Mutating a minibinder against pyocin activator protein PrtN

The target is pyocin activator protein PrtN from Alteromonadaceae.

Target sequence: MENITLSLLANFGSVIIPFKDIVDKYFNISFDTAVSQAKAGYISLDIFRLTNRQKAPYLVHVDDLSQLLQSKRQEASDNLYELTSTL

Starting binder sequence: MSREERIAILEGSIPKLKAGVEEIKALIAAGDLAEAKRKKDILVADKHGYQRIEDQVEDLDEELLNELDEARDEVDDVEVELLRAEHEAAQ

All structures and effects on binding here are computed rather than measured, and may be mistaken.

Step 1. The starting binder is the first incumbent, the design to beat. What happens when its Leu65, which only grazes target Arg53 from helix 3, becomes Tyr?

Prediction: The mutation is predicted to diminish binding greatly and is discarded. No reliable model of the complex emerges, so contacts cannot explain the loss. An aromatic ring may be too bulky here.

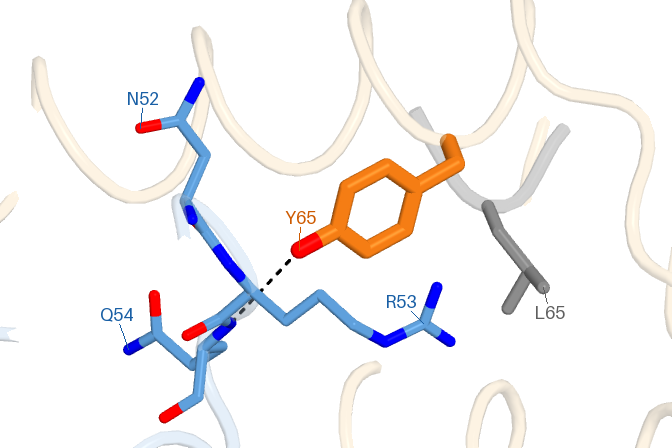
Binder Leu65 to Tyr, with the old side chain in gray, the new one in orange, and target Asn52, Arg53 and Gln54 in blue. These views use one predicted model apiece and draw its polar contacts as dashes; the text goes by what most predictions agree on, which may be fewer bonds.

Step 2. What about pairing Leu65 to Ile with His87 to Ile? Binder His87 lies toward the far end of helix 3, against target Tyr42.

Prediction: Together they are predicted to diminish binding, and the incumbent stays. The binder's placement is again uncertain, and neither mutation can be singled out as the cause.

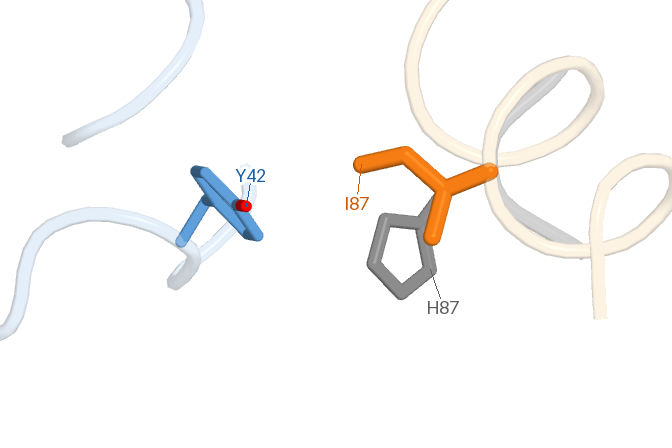
Binder His87 to Ile, with target Tyr42.

Step 3. How does the binder fare if Leu65, at the fringe of target Arg53, changes to Val?

Prediction: Binding is predicted to stay about the same, so Leu65 remains. Valine rests against target Arg53, but binder Glu54 loses its salt bridge to target Lys55 and binder Arg84 leaves target Tyr42. A smaller nonpolar residue seems tolerated, perhaps because gains and losses cancel.

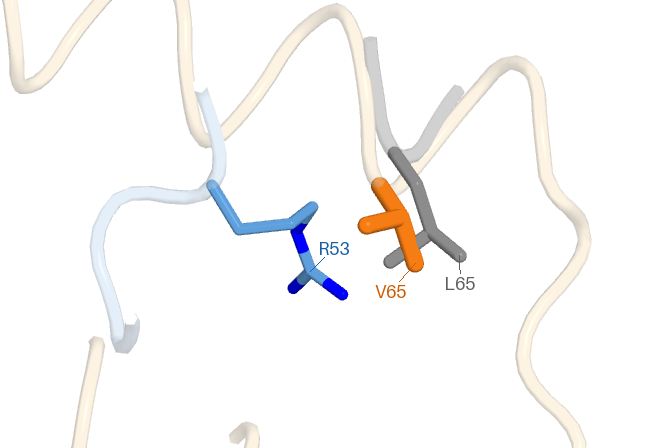
Binder Leu65 to Val, with target Arg53.

Step 4. Binder Arg72, in helix 3, lies against target Gln54. What does Arg72 to Tyr do?

Prediction: It is predicted to boost binding, and Tyr72 joins the incumbent. Tyrosine keeps the contact with target Gln54, which gains a hydrogen bond from binder Gln51, while binder Leu83 reaches target Ala40. Binder Glu54 gives up its salt bridge to target Lys55, and binder Arg84 its contact with target Tyr42. A flat ring may seat the glutamine among its partners better than a flexible arginine does.

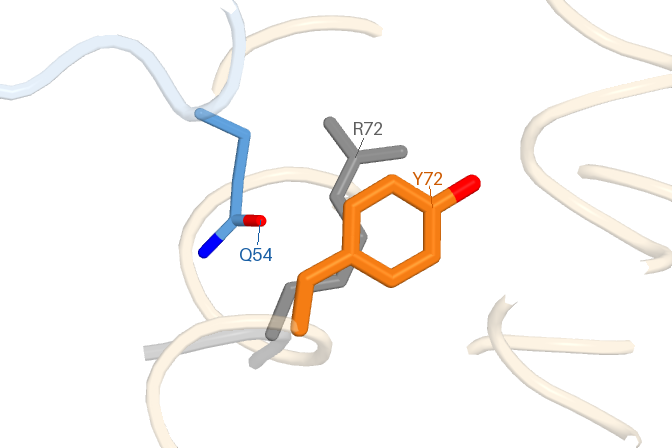
Binder Arg72 to Tyr, with target Gln54.

Step 5. In helix 2, binder Glu54 now only brushes target Lys55. What follows from Glu54 to Tyr?

Prediction: This change is predicted to diminish binding and is dropped. The ring lies along target Lys55, and binder Asn66 gains a hydrogen bond to target Arg53. These gains do not explain the result, though removing a negative charge near two basic target residues might.

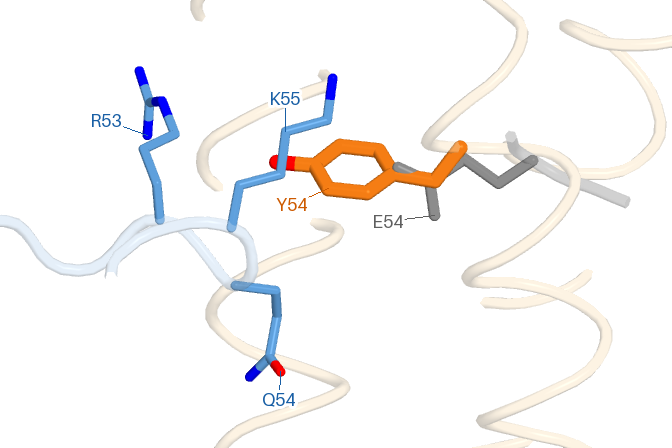
Binder Glu54 to Tyr, with target Arg53, Gln54 and Lys55.

Step 6. Binder Leu65 still makes only glancing contact with target Arg53. What is the effect of Leu65 to Asp?

Prediction: Aspartate is predicted to diminish binding, so leucine stays. A salt bridge forms with target Arg53, but binder Asp69 no longer nestles against that arginine. Also lost are binder His48's hydrogen bond to target Asp32 and binder Asp73's salt bridge to target Arg49. The new charge pair may cost more than it brings, at a position that seems to suit modest nonpolar residues.

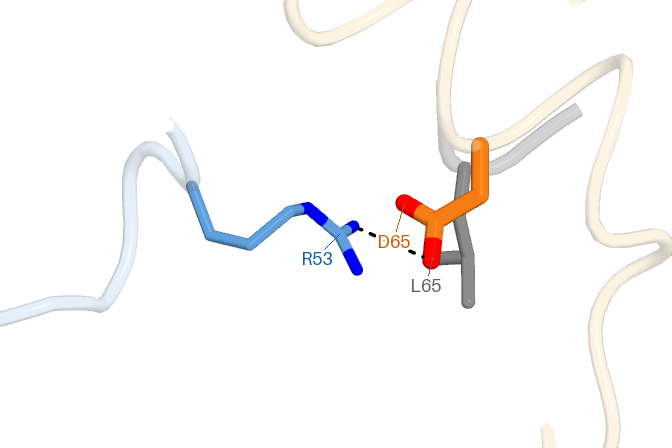
Binder Leu65 to Asp, with target Arg53.

Step 7. Binder Leu83, in helix 3, sits among target Ser36, Gln37, Ala40 and Tyr42. How does this patch respond to Leu83 to Phe?

Prediction: The swap is predicted to diminish binding and is not kept. Phenylalanine leans only on target Ser36, although a hydrogen bond involving the backbone links it to target Tyr42. The ring is probably too large to settle into the patch.

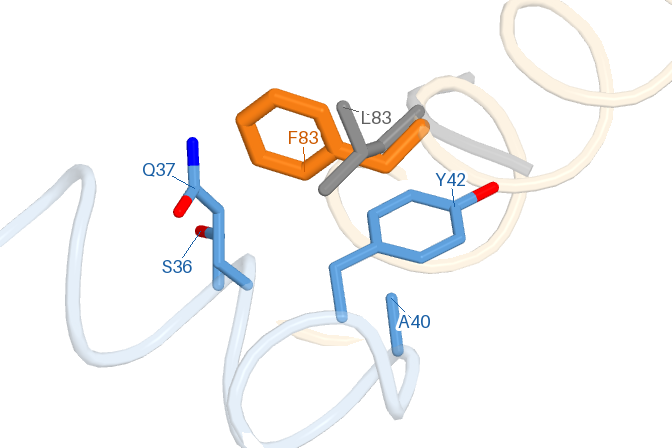
Binder Leu83 to Phe, with target Ser36, Gln37, Ala40 and Tyr42.

Step 8. What if Leu83 to Val, at that same patch, comes with Glu4 to Ala? Binder Glu4, in helix 1, has no lasting contact with the target.

Prediction: The pair is predicted to boost binding, and both are carried forward. Val83 touches target Ser36, Ala40 and Tyr42, while Ala4 has no regular partner. Binder Asp69 stops resting against target Arg53, and binder Asp73 loses its salt bridge to target Arg49. Compact valine may fit the patch better, but its effect cannot be separated from that of Ala4.

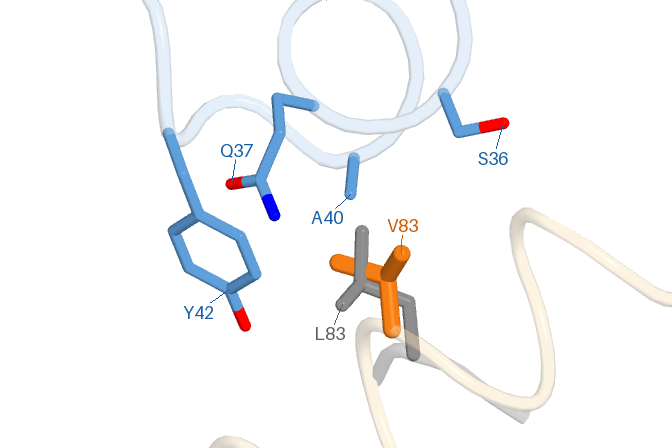
Binder Leu83 to Val, with target Ser36, Gln37, Ala40 and Tyr42.

Step 9. Binder Lys25, in helix 1, makes no consistent contact with the target. What comes of reversing its charge with Lys25 to Glu?

Prediction: Predicted binding is essentially unchanged, and the incumbent stands. Glutamate finds no partner either, so this position is probably too remote for its charge to matter much.

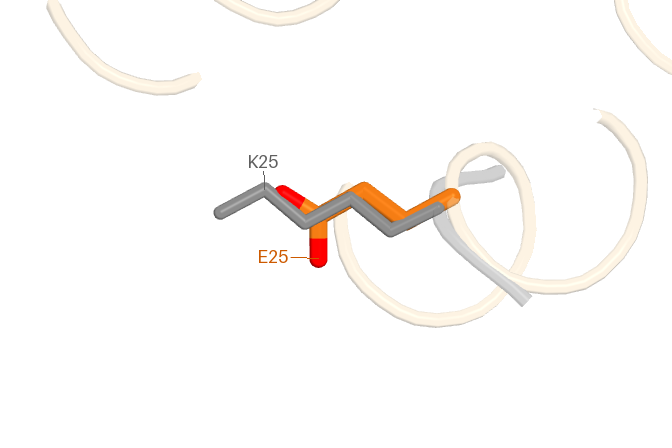
Binder Lys25 to Glu, with no target residue near enough to draw.

Step 10. In helix 3, binder Asp69 forms a salt bridge with target Arg53 and touches target Gln54, to which binder Asp76 hydrogen bonds. How do Asp69 to Gln and Asp76 to Glu fare together?

Prediction: They are predicted to diminish binding sharply, and both are rejected. Gln69 contacts target Asn52, Arg53 and Gln54, hydrogen bonding to the backbone of the last. Glu76 turns to a salt bridge with target Lys39 and a hydrogen bond with target Tyr58. Binder Asn66 and His87 add hydrogen bonds to target Arg53 and Tyr42, respectively. These links apparently cannot replace those of the short aspartates.

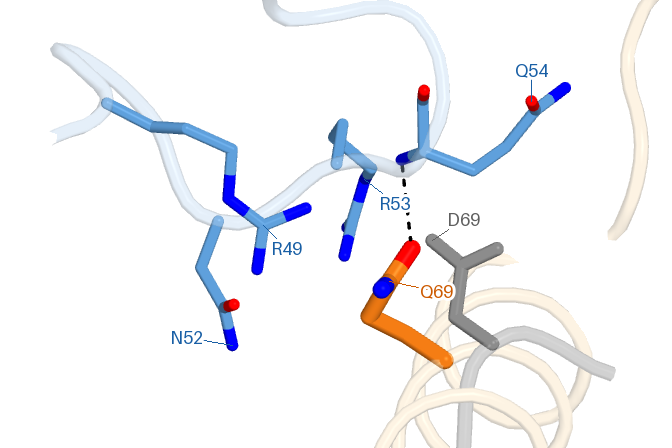
Binder Asp69 to Gln, with target Arg49, Asn52, Arg53 and Gln54.

Step 11. Binder His87 rests on target Tyr42. What does His87 to Val do?

Prediction: Valine is predicted to diminish binding, so histidine is retained. The contact with target Tyr42 survives, but a small branched side chain may meet the aromatic ring less well than flat, polar histidine.

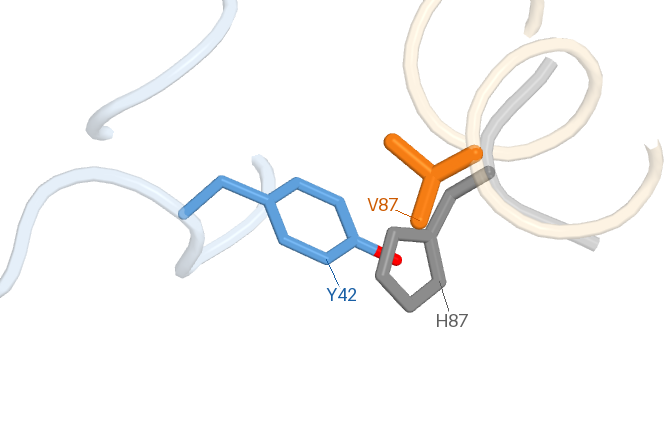
Binder His87 to Val, with target Tyr42.

Step 12. Binder Asp55, in helix 2, makes a salt bridge with target Lys55, and binder Asp73, in helix 3, hydrogen bonds to target Gln54. What happens with Asp55 to Val plus Asp73 to Lys?

Prediction: The combination is predicted to diminish binding greatly and is set aside. The complex cannot be modelled with confidence. Removing two acids and adding a lysine plausibly works against the target's positively charged loop, though each mutation's share is unknown.

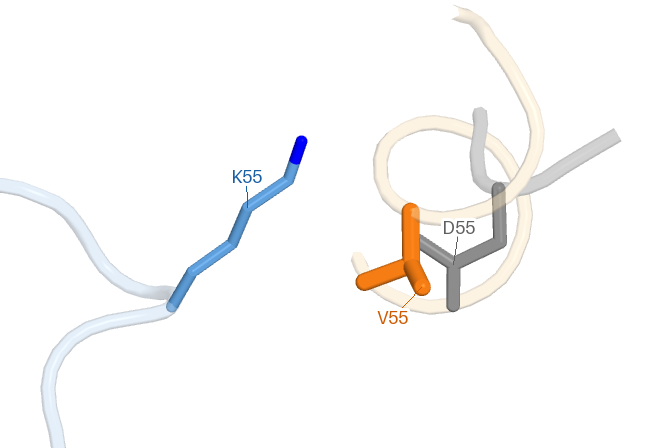
Binder Asp55 to Val, with target Lys55.

Step 13. Binder Lys47, in helix 2, just reaches target Gln54. What is the result of Lys47 to Met?

Prediction: Methionine is predicted to diminish binding by a wide margin, and Lys47 stays. The new residue has no stable target contact, while binder Glu54 gains a salt bridge to target Arg53. The contacts do not account for so large a loss.

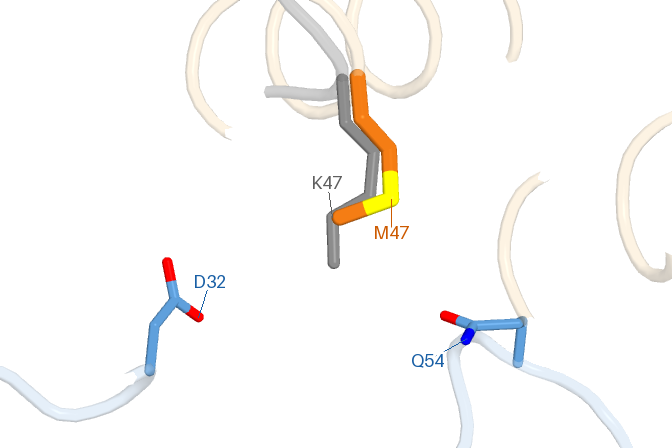
Binder Lys47 to Met, with target Asp32 and Gln54.

Step 14. Binder Asp69 pairs with the charge of target Arg53 and lies against target Gln54. What does Asp69 to Gln do alone?

Prediction: By itself it is predicted to diminish binding, and it is not adopted. Gln69 touches target Arg53 and hydrogen bonds to it and to the backbone of target Asn52, but a neutral amide seems a poor substitute for the salt bridge. The larger loss in step 10 suggests that Asp76 to Glu did further harm there.

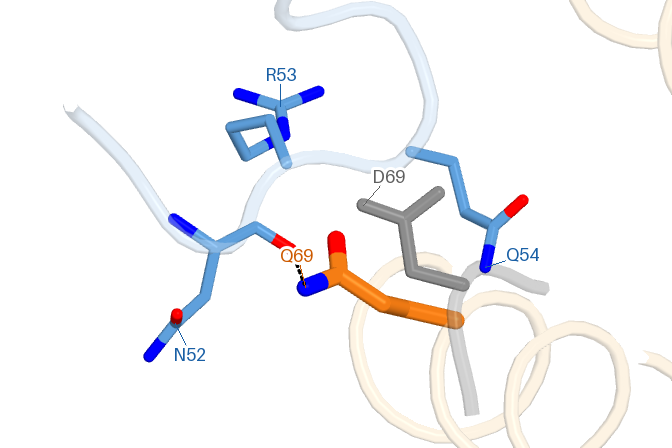
Binder Asp69 to Gln, with target Asn52, Arg53 and Gln54.

Step 15. Binder Glu79, in helix 3, skims target Asp32 and Ser36. How does Glu79 to Gln turn out?

Prediction: The amide is predicted to boost binding, and Gln79 enters the incumbent. Its own contacts remain faint, but binder Val44 now meets target Asp32 and binder Lys47 hydrogen bonds to target Gln54. Removing a negative charge probably eases repulsion from target Asp32, letting helix 2 settle closer.

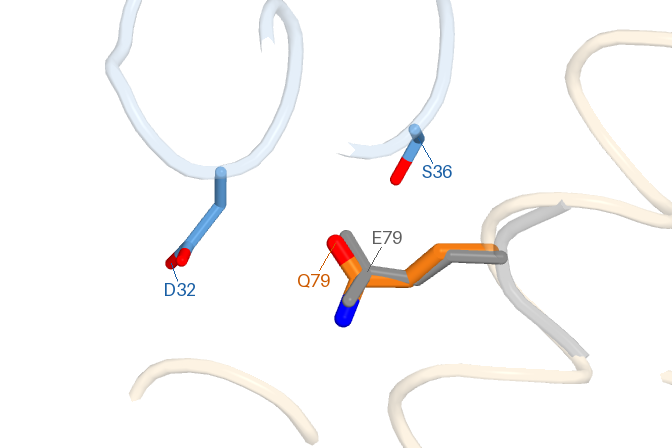
Binder Glu79 to Gln, with target Asp32 and Ser36.

Step 16. Binder Gln79 lightly touches target Asp32 and Ser36, and binder His87 lies on target Tyr42. What about Gln79 to Tyr together with His87 to Leu?

Prediction: The two are predicted to diminish binding steeply, and neither is kept. Tyr79 covers target Asp32, Thr33 and Ser36 and hydrogen bonds to the threonine, while Leu87 stays on target Tyr42. Binder Val83 shifts from target Ser36 to Ala40, binder Arg84 bonds to the backbone of target Lys39, and the helix 2 contacts gained in step 15 vanish. The bulky tyrosine may displace the binder, but losing histidine could also be responsible.

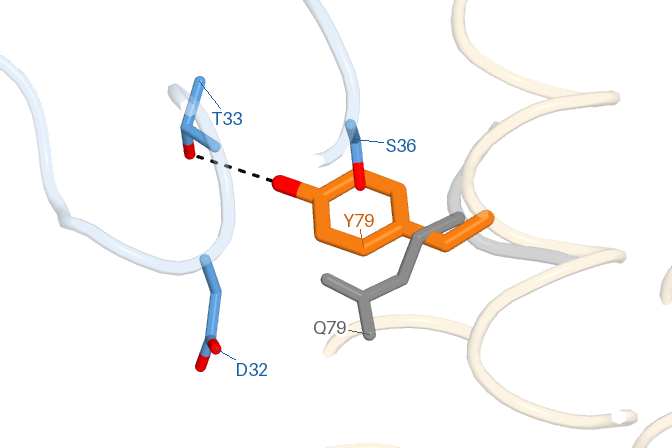
Binder Gln79 to Tyr, with target Asp32, Thr33 and Ser36.

Step 17. Binder Tyr72 sits against target Gln54. What follows from Tyr72 to Val?

Prediction: The smaller residue is predicted to diminish binding, so tyrosine remains. Valine still touches target Gln54, but binder Lys47 and Gln51 lose their hydrogen bonds to it. Target Asp32 gains a salt bridge from binder Lys47 and a hydrogen bond from binder Gln79, yet comes close to the like charge of binder Asp76. This supports the idea that the ring organizes the contacts around target Gln54.

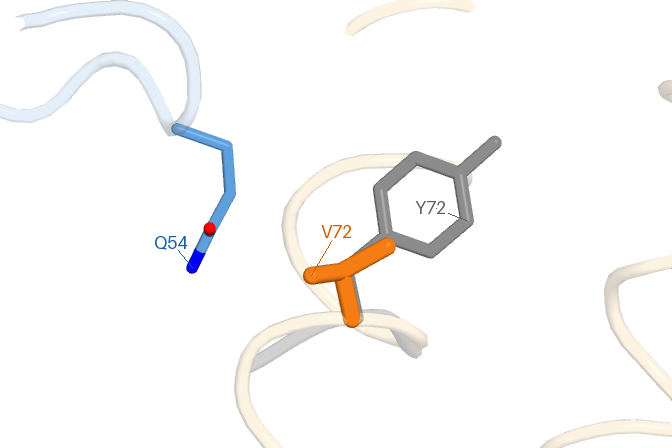
Binder Tyr72 to Val, with target Gln54.

Step 18. Binder Asp55 holds a salt bridge to target Lys55. What does the longer side chain of Asp55 to Glu do?

Prediction: Binding is predicted to hold roughly level, and Asp55 stays. Glutamate keeps the charge but has no persistent target contact, which suggests that this particular salt bridge is dispensable.

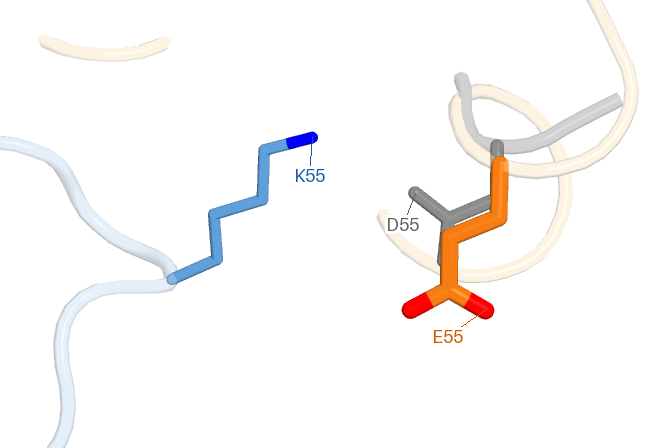
Binder Asp55 to Glu, with target Lys55.

The best design overall is the incumbent from step 15, which carries Glu4 to Ala, Arg72 to Tyr, Glu79 to Gln and Leu83 to Val. Together these are predicted to boost binding greatly over the start, and the interface is modelled with confidence.

Final binder sequence: MSRAERIAILEGSIPKLKAGVEEIKALIAAGDLAEAKRKKDILVADKHGYQRIEDQVEDLDEELLNELDEAYDEVDDVQVELVRAEHEAAQ

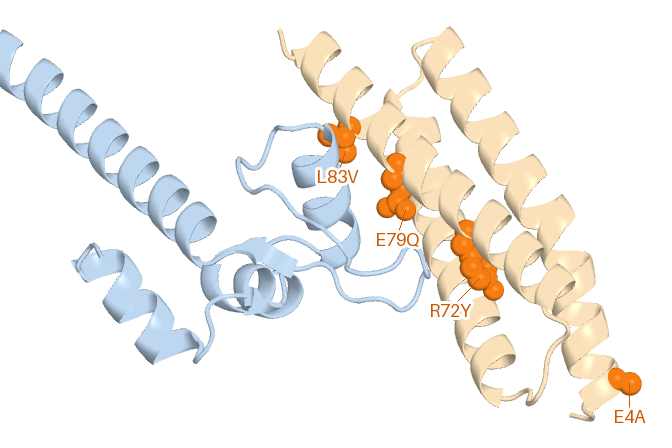
The whole final complex, with the target in pale blue, the binder in pale orange, and side chains that differ from the start as orange spheres.

The predictions favor a binder that surrounds Gln54 in the target's basic loop. Binder Lys47, Gln51, Asp73 and Asp76 supply hydrogen bonds to it, and an aromatic ring at position 72 lies against it. Next to these, an acid at binder position 69 pairs with target Arg53. Binder Asp55 pairs with target Lys55, although glutamate serves about as well.

Along the target's helix, binder Val44 and His48 meet target Asp32, and neutral glutamine is preferred to an acid at nearby binder position 79. Compact nonpolar residues at binder positions 80 and 83, helped by Arg84, cover the target patch from Ser36 to Tyr42. Histidine at binder position 87 is the favored partner for that tyrosine.

The predictions argue against a large ring at binder positions 54, 65 or 83, aspartate at 65, methionine in place of Lys47, valine in place of Tyr72 or His87, and removal of the acids facing the basic loop. They favor preserving the network around target Arg53 and Gln54 over adding contacts at its expense.